Client: The target is a bacterial putative pre-16S rRNA nuclease, and the site spans strands, helices and a loop. The binder is a nanobody.

Target sequence: MSQKLERILGLDVGTKRIGVAISDPLRVFSREVGLVLRTSDESAYFEIKKICDEYGVLEIVVGVPYNDDGSVGSQAQNCIDFAKPLESFYKVSYYDERFSSQSAEELLRKEGKKYTKNKGLVDIKSACLILQDYLSSHTD

Starting nanobody: DVQLQESGGGLVQAGGSLRLSCAASGSIDDFLIMGWWRQAPGKEREFVARITHGGFILLADSVKGRFTISIDSAENTLALQMNRLKPEDTAVYYCFAYDDDEYWGQGTQVTVSS

Predicted starting complex, target first:
Amino acid sequence: MSQKLERILGLDVGTKRIGVAISDPLRVFSREVGLVLRTSDESAYFEIKKICDEYGVLEIVVGVPYNDDGSVGSQAQNCIDFAKPLESFYKVSYYDERFSSQSAEELLRKEGKKYTKNKGLVDIKSACLILQDYLSSHTD
Amino acid sequence: DVQLQESGGGLVQAGGSLRLSCAASGSIDDFLIMGWWRQAPGKEREFVARITHGGFILLADSVKGRFTISIDSAENTLALQMNRLKPEDTAVYYCFAYDDDEYWGQGTQVTVSS
């Protein structure tokens, strides 16, 4: 019987929206949870905490879009700054998005639908990809 | 150009039940967030319940255990089943949806008499 683990939450942090994904209890697959609107950081933290409470999450993976040379640009800094207060309550792991194996846009295209609005969908799929890549690299 | 229309409000005795529905003019499956908010006279609009595209449901603590939110893709509606209603639940209930834009319905009155 496989050991049950706490689920891991994955976040794609944008300036207006946060995509949210979650692992299964065996930490093999990611799936979407949905979107958290970043109307304020405080409201976003509240919603993230509610998701974590519902699923018993103790660890959060945050994707970081480093510049190609590995430096921290404004987008990467925004993700890190957003996640910093969460470190008081959760184990926060930062995943380097330069190592992503797929793009969210490509996955949406594979679904075969035309989307007239896709910003939030990209954010959600990005969170799923970030978490899936993290889970794959952390399985023995 | 999405339009949301609530229905199902009315007058009910405390302890009773109501089912609210929200019809959408576009496909309900395209929304990333749908939910219900309410506003009592003289108070700020407050969160009641929401459901995300991925199926995560959040309920306000004041309604947890009494209210159920659901989506009926075949009927293209969002529903709020309200059981064990209390006078404190008296408010105008608004349907909310998000698809990179925010949409609000016109509201439906729920009145719970003691």

How do they meet?

Consultant: Every structure and outcome here is computed; none is measured. Numbering is sequential along each chain, without an antibody scheme. The binder's CDR2 lies against the target strand around V33 and the helix running through E47 and Y55. CDR1 and CDR3 share target L35 and L37, while CDR3's aspartates face target K117 to G120.

Client: Characterise the effect of trial 1, G55->M with E102->Y in the binder.

Consultant: Very unfavourable: predicted binding suffers greatly. G55 only grazes target V33, and E102 has no lasting contact, yet the variant cannot be placed reliably. CDR2 may need glycine's backbone freedom, but either replacement could be responsible.

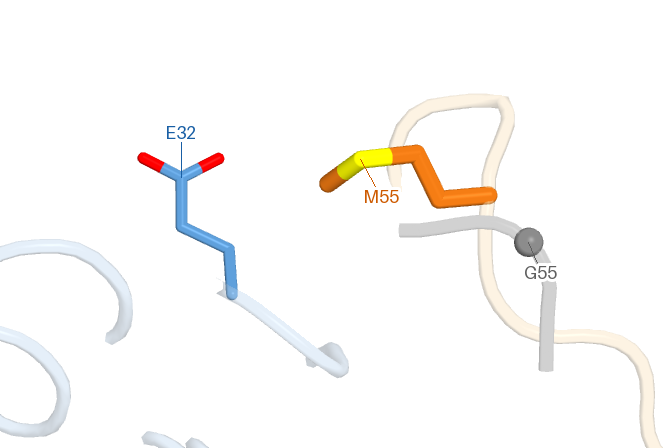
G55->M near target E32, with the old side chain gray, the new one orange and target residues blue. These views use one predicted model apiece and draw its polar contacts as dashes; only those that persist from model to model count as bonds in the text.

Client: Trial 2 is L58->I. Is binding impaired?

Consultant: Not at all; it's predicted to be enhanced, and this becomes the current lead. In CDR2, leucine rests on target K50, whereas isoleucine reaches both E47 and K50. Branching nearer the backbone may fit this helix better. Binder F47, R50 and F96 also gain contacts with target F46, L35 and L37, respectively, although hydrogen bonds to the target's V33 backbone are lost.

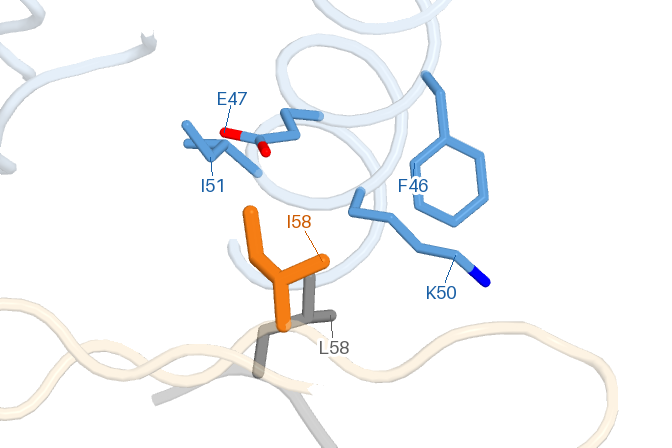
L58->I beside target F46, E47, K50 and I51.

Client: What's the verdict on trial 3, R50->H?

Consultant: Unfavourable, with weaker predicted binding. This CDR2 arginine forms a salt bridge with target E47 and a hydrogen bond to the L35 backbone; the shorter histidine hardly reaches E47. Binder D99 and Y103 also lose polar links to target K117. These losses may together outweigh the strand contacts regained elsewhere.

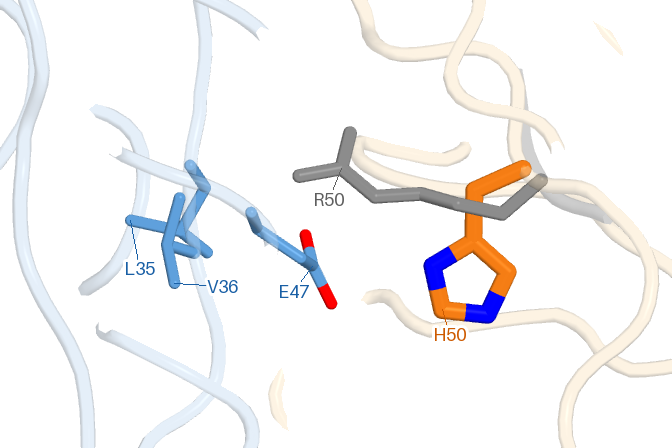
R50->H beside target L35, V36 and E47.

Client: How do D99->E and D101->N, in trial 4, affect the thermodynamic favourability of binding?

Consultant: It goes down sharply in the prediction. Both CDR3 aspartates form salt bridges with target K117, and neither replacement does. Glutamate keeps the charge but only brushes target N118, while asparagine is neutral and finds no stable partner. Binder D100 also loses part of its backbone hold, suggesting that this loop depends on precisely placed charges.

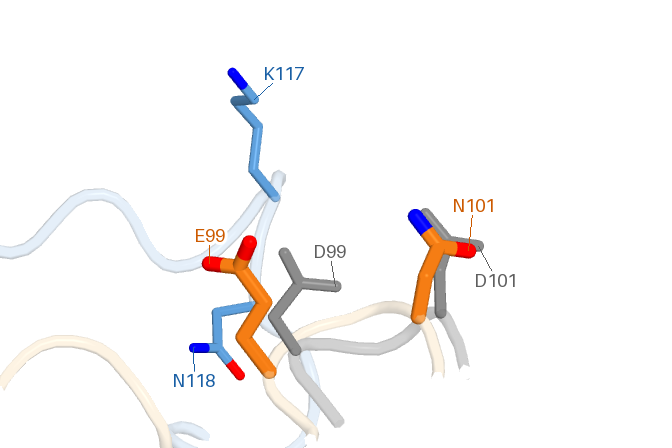
D99->E and D101->N near target K117 and N118.

Client: Does E102->D, in trial 5, tend to improve or spoil binding?

Consultant: It tends to spoil it, as modelled. Neither acid makes a lasting target contact from this CDR3 position, and binder L32 and T52 actually regain contacts, so the interface doesn't explain the decline.

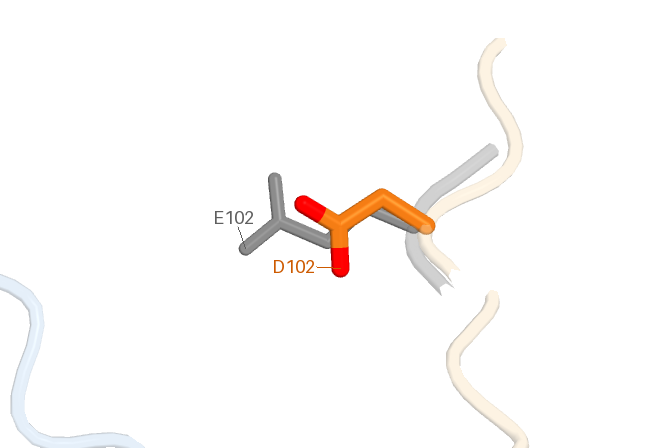
E102->D, with no target residue close enough to draw.

Client: Characterise the effect of D100->N in trial 6.

Consultant: Strongly unfavourable: computed binding suffers badly. In CDR3, D100 hydrogen-bonds to the backbone of target N118, K119 and G120. Asparagine is nearly the same size, yet gives no dependable binding arrangement. A carboxylate suits a run of backbone NH groups, so losing the charge and exchanging an acceptor for a donor probably undoes that fit.

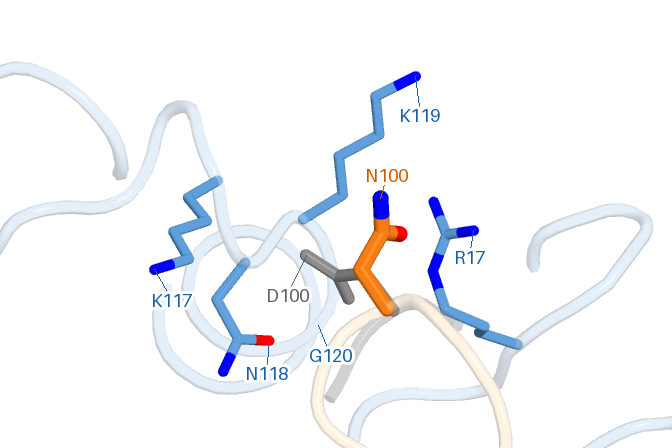
D100->N beside target R17 and K117 to G120.

Client: Trial 7 is R50->N. Is binding impaired?

Consultant: No, predicted binding is roughly preserved, and the current lead keeps R50. Asparagine gives up the links to target E47 and L35, while binder L32 and T52 regain strand contacts. The salt bridge therefore seems dispensable. Histidine makes a similar trade but fares worse, perhaps because that variant also loses polar links to target K117.

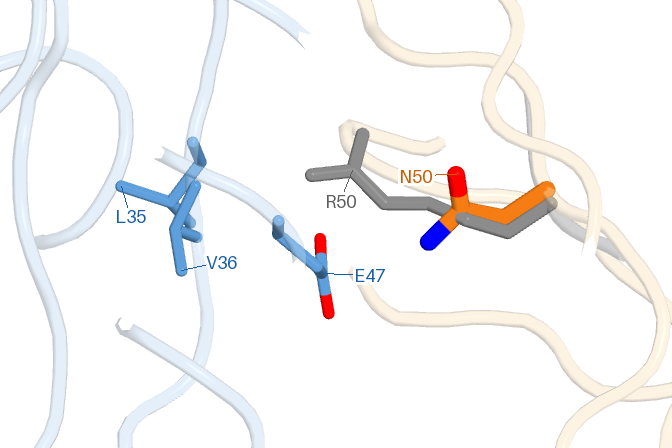
R50->N beside target L35, V36 and E47.

Client: What's the verdict on trial 8, L32->W with D99->E?

Consultant: Unfavourable, with much weaker binding expected. L32 in CDR1 nestles against target G120 and L121, and D99 pairs with target K117. The variant has no trustworthy placement. Tryptophan may crowd the helix, or glutamate may misplace the charge; their effects can't be separated.

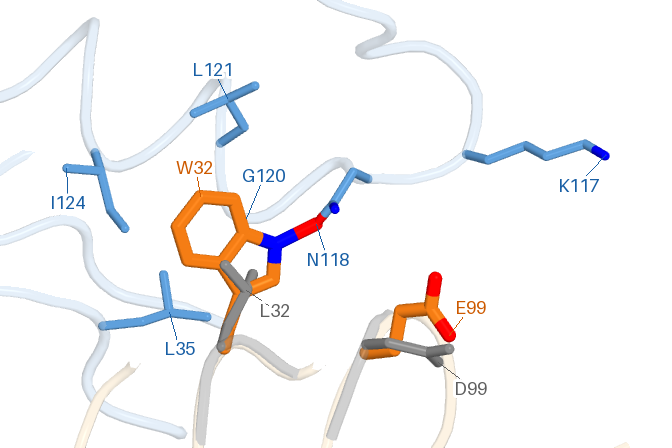
L32->W and D99->E near target K117, G120, L121 and I124.

Client: In trial 9, how do F56->L and F96->L affect the favourability of binding?

Consultant: It is predicted to fall steeply. F56 in CDR2 covers target V33, I51, E54 and Y55, and F96 in CDR3 touches target L37. With both leucines, no convincing complex emerges. Reduced hydrophobic coverage is a plausible cause, though neither position can be singled out.

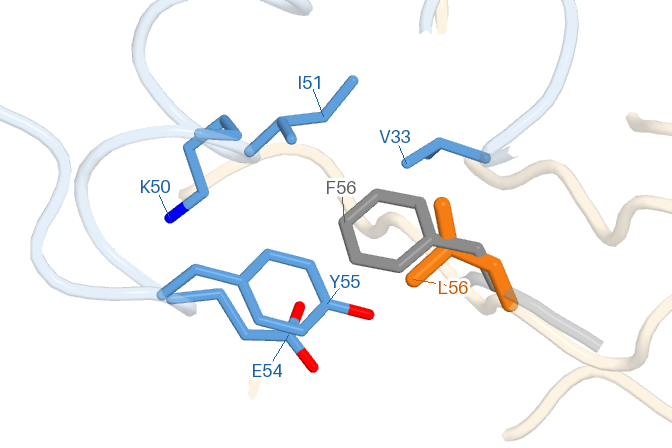
F56->L among target V33, K50, I51, E54 and Y55.

Client: Does R50->H with G54->S, in trial 10, tend to improve or spoil binding?

Consultant: It tends to improve predicted binding, and both join I58 in the current lead. G54 in CDR2 has no stable contact, whereas serine lies against target V33 and hydrogen-bonds to its backbone. Binder T52 regains its own bond there, although H50 scarcely meets target E47 and binder D99 lets go of target K117. Since R50->H alone does worse on the same background, serine appears to supply the gain.

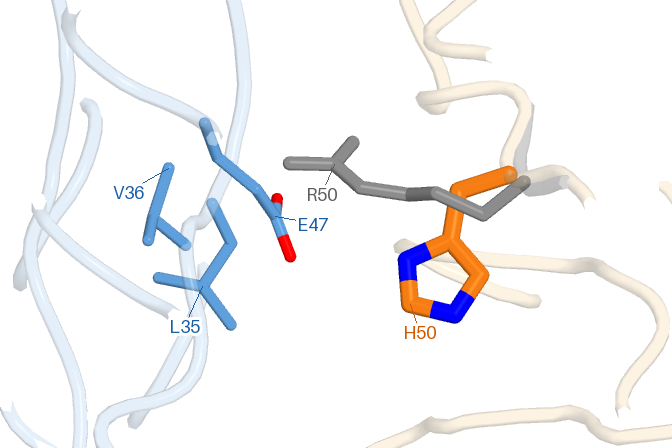
R50->H near target L35, V36 and E47.

Client: Characterise the effect of S54->L in trial 11.

Consultant: Very unfavourable: modelled binding suffers heavily. Leucine leans on target E32 and loses serine's contacts with V33. Neighbouring binder H53 also loses its hydrogen bond to target E32. A small polar side chain apparently suits this strand better than a bulky hydrophobic one.

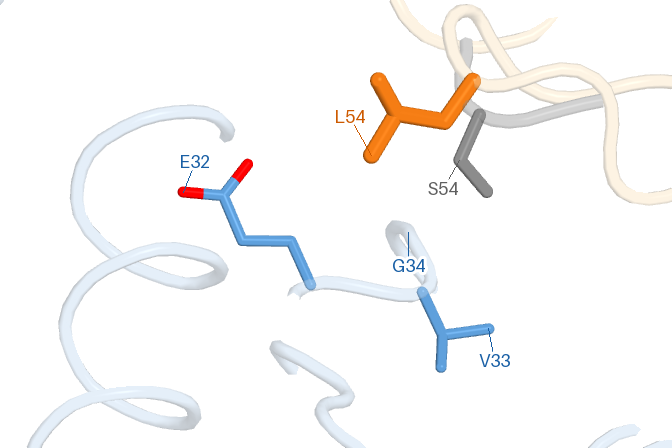
S54->L beside target E32, V33 and G34.

Client: Trial 12 is Y98->R. Is binding impaired?

Consultant: Yes, severely, according to the prediction. Y98 in CDR3 spreads across target R17, L35 and L37, and the arginine variant finds no reliable position. It probably loses the ring's cover over the leucines while bringing positive charge near R17.

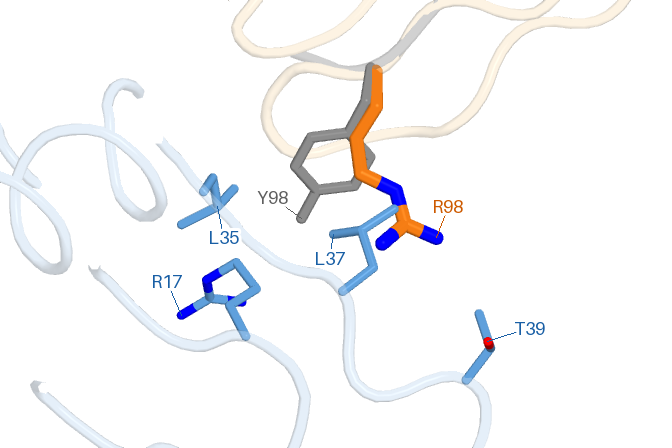
Y98->R, laid onto the earlier design's pose, near target R17, L35, L37 and T39.

Client: What's the verdict on D100->Q in trial 13?

Consultant: Unfavourable, with far weaker predicted binding. Glutamine contacts target K117 and bonds to its backbone, abandoning aspartate's bonds to N118, K119 and G120. Both neutral amides fare badly here, which suggests that the charge matters.

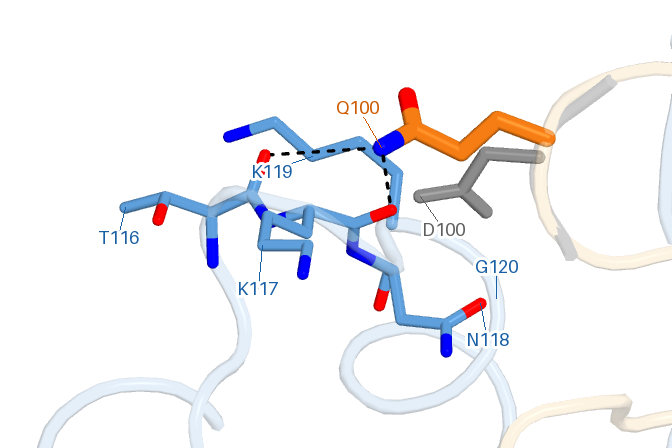
D100->Q beside target T116 to G120.

Client: How do L32->V and Y98->F, in trial 14, affect the favourability of binding?

Consultant: Computed favourability drops a long way. In the current lead, L32 touches target G120 and I124, and Y98 covers target R17, L35 and L37. The variant's placement is uncertain. Valine's shorter reach or the missing tyrosine hydroxyl could be responsible, conservative as both replacements look.

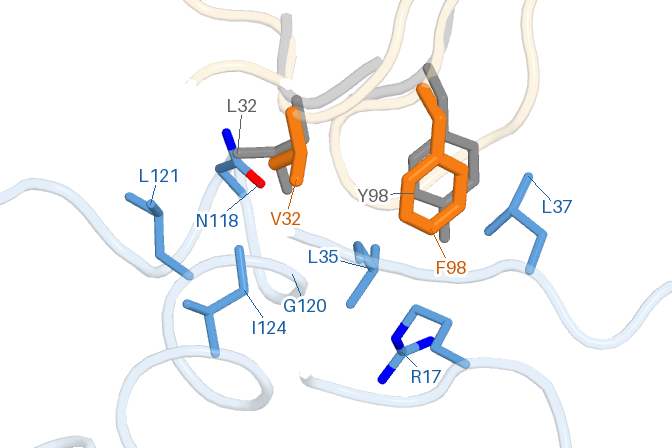
L32->V and Y98->F near target R17, L35, L37, G120 and I124.

Client: Does I33->F with Y98->I, in trial 15, tend to improve or spoil binding?

Consultant: It is expected to spoil it badly. I33 in CDR1 shares target L35 and L37 with binder Y98, and the variant yields no credible complex. Adding a ring at one position apparently cannot make up for removing it at the other, and may itself cause crowding.

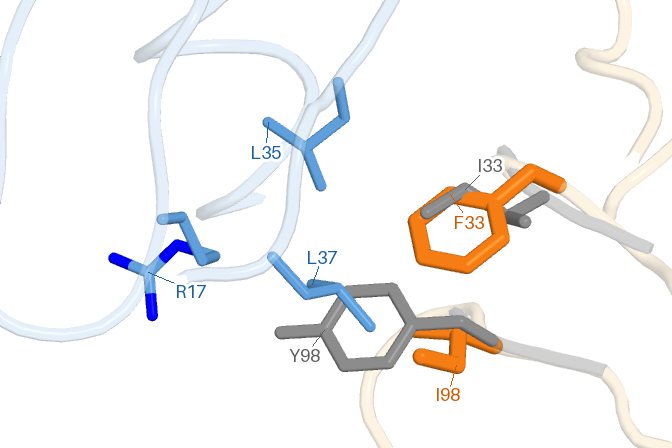
I33->F and Y98->I, laid onto the earlier design's pose, near target R17, L35 and L37.

Client: Characterise the effect of F96->Y with Y98->I in trial 16.

Consultant: Strongly unfavourable: predicted binding suffers greatly. Both original rings touch target L37, and the variant cannot be positioned with confidence. Every variant lacking Y98 fares poorly, making its loss the likelier cause, though the added hydroxyl at binder position 96 may contribute.

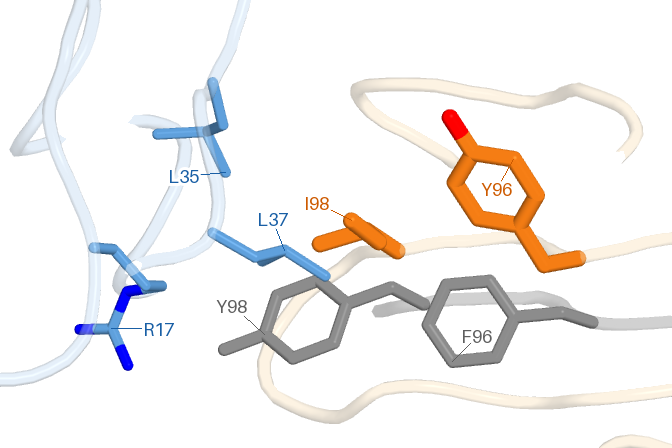
F96->Y and Y98->I beside target R17, L35 and L37.

Client: Trial 17 combines T52->F and F56->V. Is binding impaired?

Consultant: No, it's enhanced in the prediction, and both are carried forward. F52 trades threonine's backbone hydrogen bond for packing against target V33, G34 and I51. The smaller V56 retains target V33 and Y55 but releases I51 and E54. Binder framework residue K64 gains a salt bridge with target E54 and no longer sits near the like charge of target K50. CDR2 seems to relocate its ring, with valine perhaps making room, but neither replacement is tried alone.

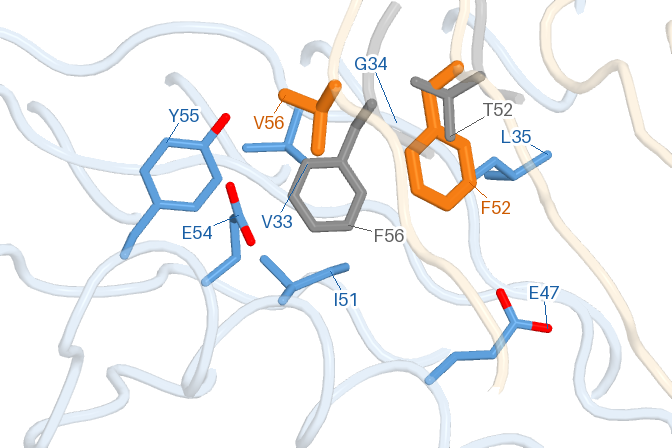
T52->F and F56->V among target V33, G34, I51, E54 and Y55.

Client: Which design is best overall?

Consultant: The one carrying R50->H, T52->F, G54->S, F56->V and L58->I. It is predicted to bind far better than the start, with a confidently modelled interface.

Final sequence: DVQLQESGGGLVQAGGSLRLSCAASGSIDDFLIMGWWRQAPGKEREFVAHIFHSGVIILADSVKGRFTISIDSAENTLALQMNRLKPEDTAVYYCFAYDDDEYWGQGTQVTVSS

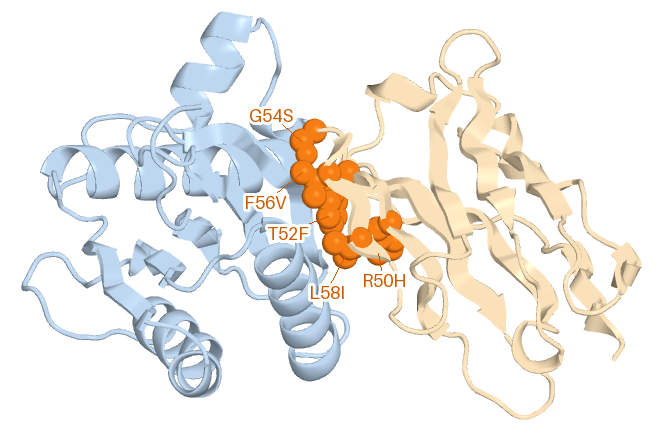
The whole final complex, with the target pale blue, the binder pale orange and side chains that differ from the start as orange spheres.

Client: What does this target want from a binder?

Consultant: The predictions favour an aspartate at binder position 100 for the target's N118 to G120 backbone, and tyrosine at 98 over target R17, L35 and L37. Binder L32 and I33 add aliphatic packing alongside.

In CDR2, they favour a small polar serine at 54 against target V33, phenylalanine at 52 paired with valine at 56 over the adjoining hydrophobic patch, and isoleucine at 58 against the helix. Binder H50 and H53 hydrogen-bond to target E47 and E32, while binder D61 and K64 complement target K50 and E54.

They argue against neutral amides at binder position 100, leucine's bulk at 54, arginine at 98 and shortening E102. Changes at 32, 33, 55, 96, 99 and 101 also call for caution, although that evidence comes only from paired replacements.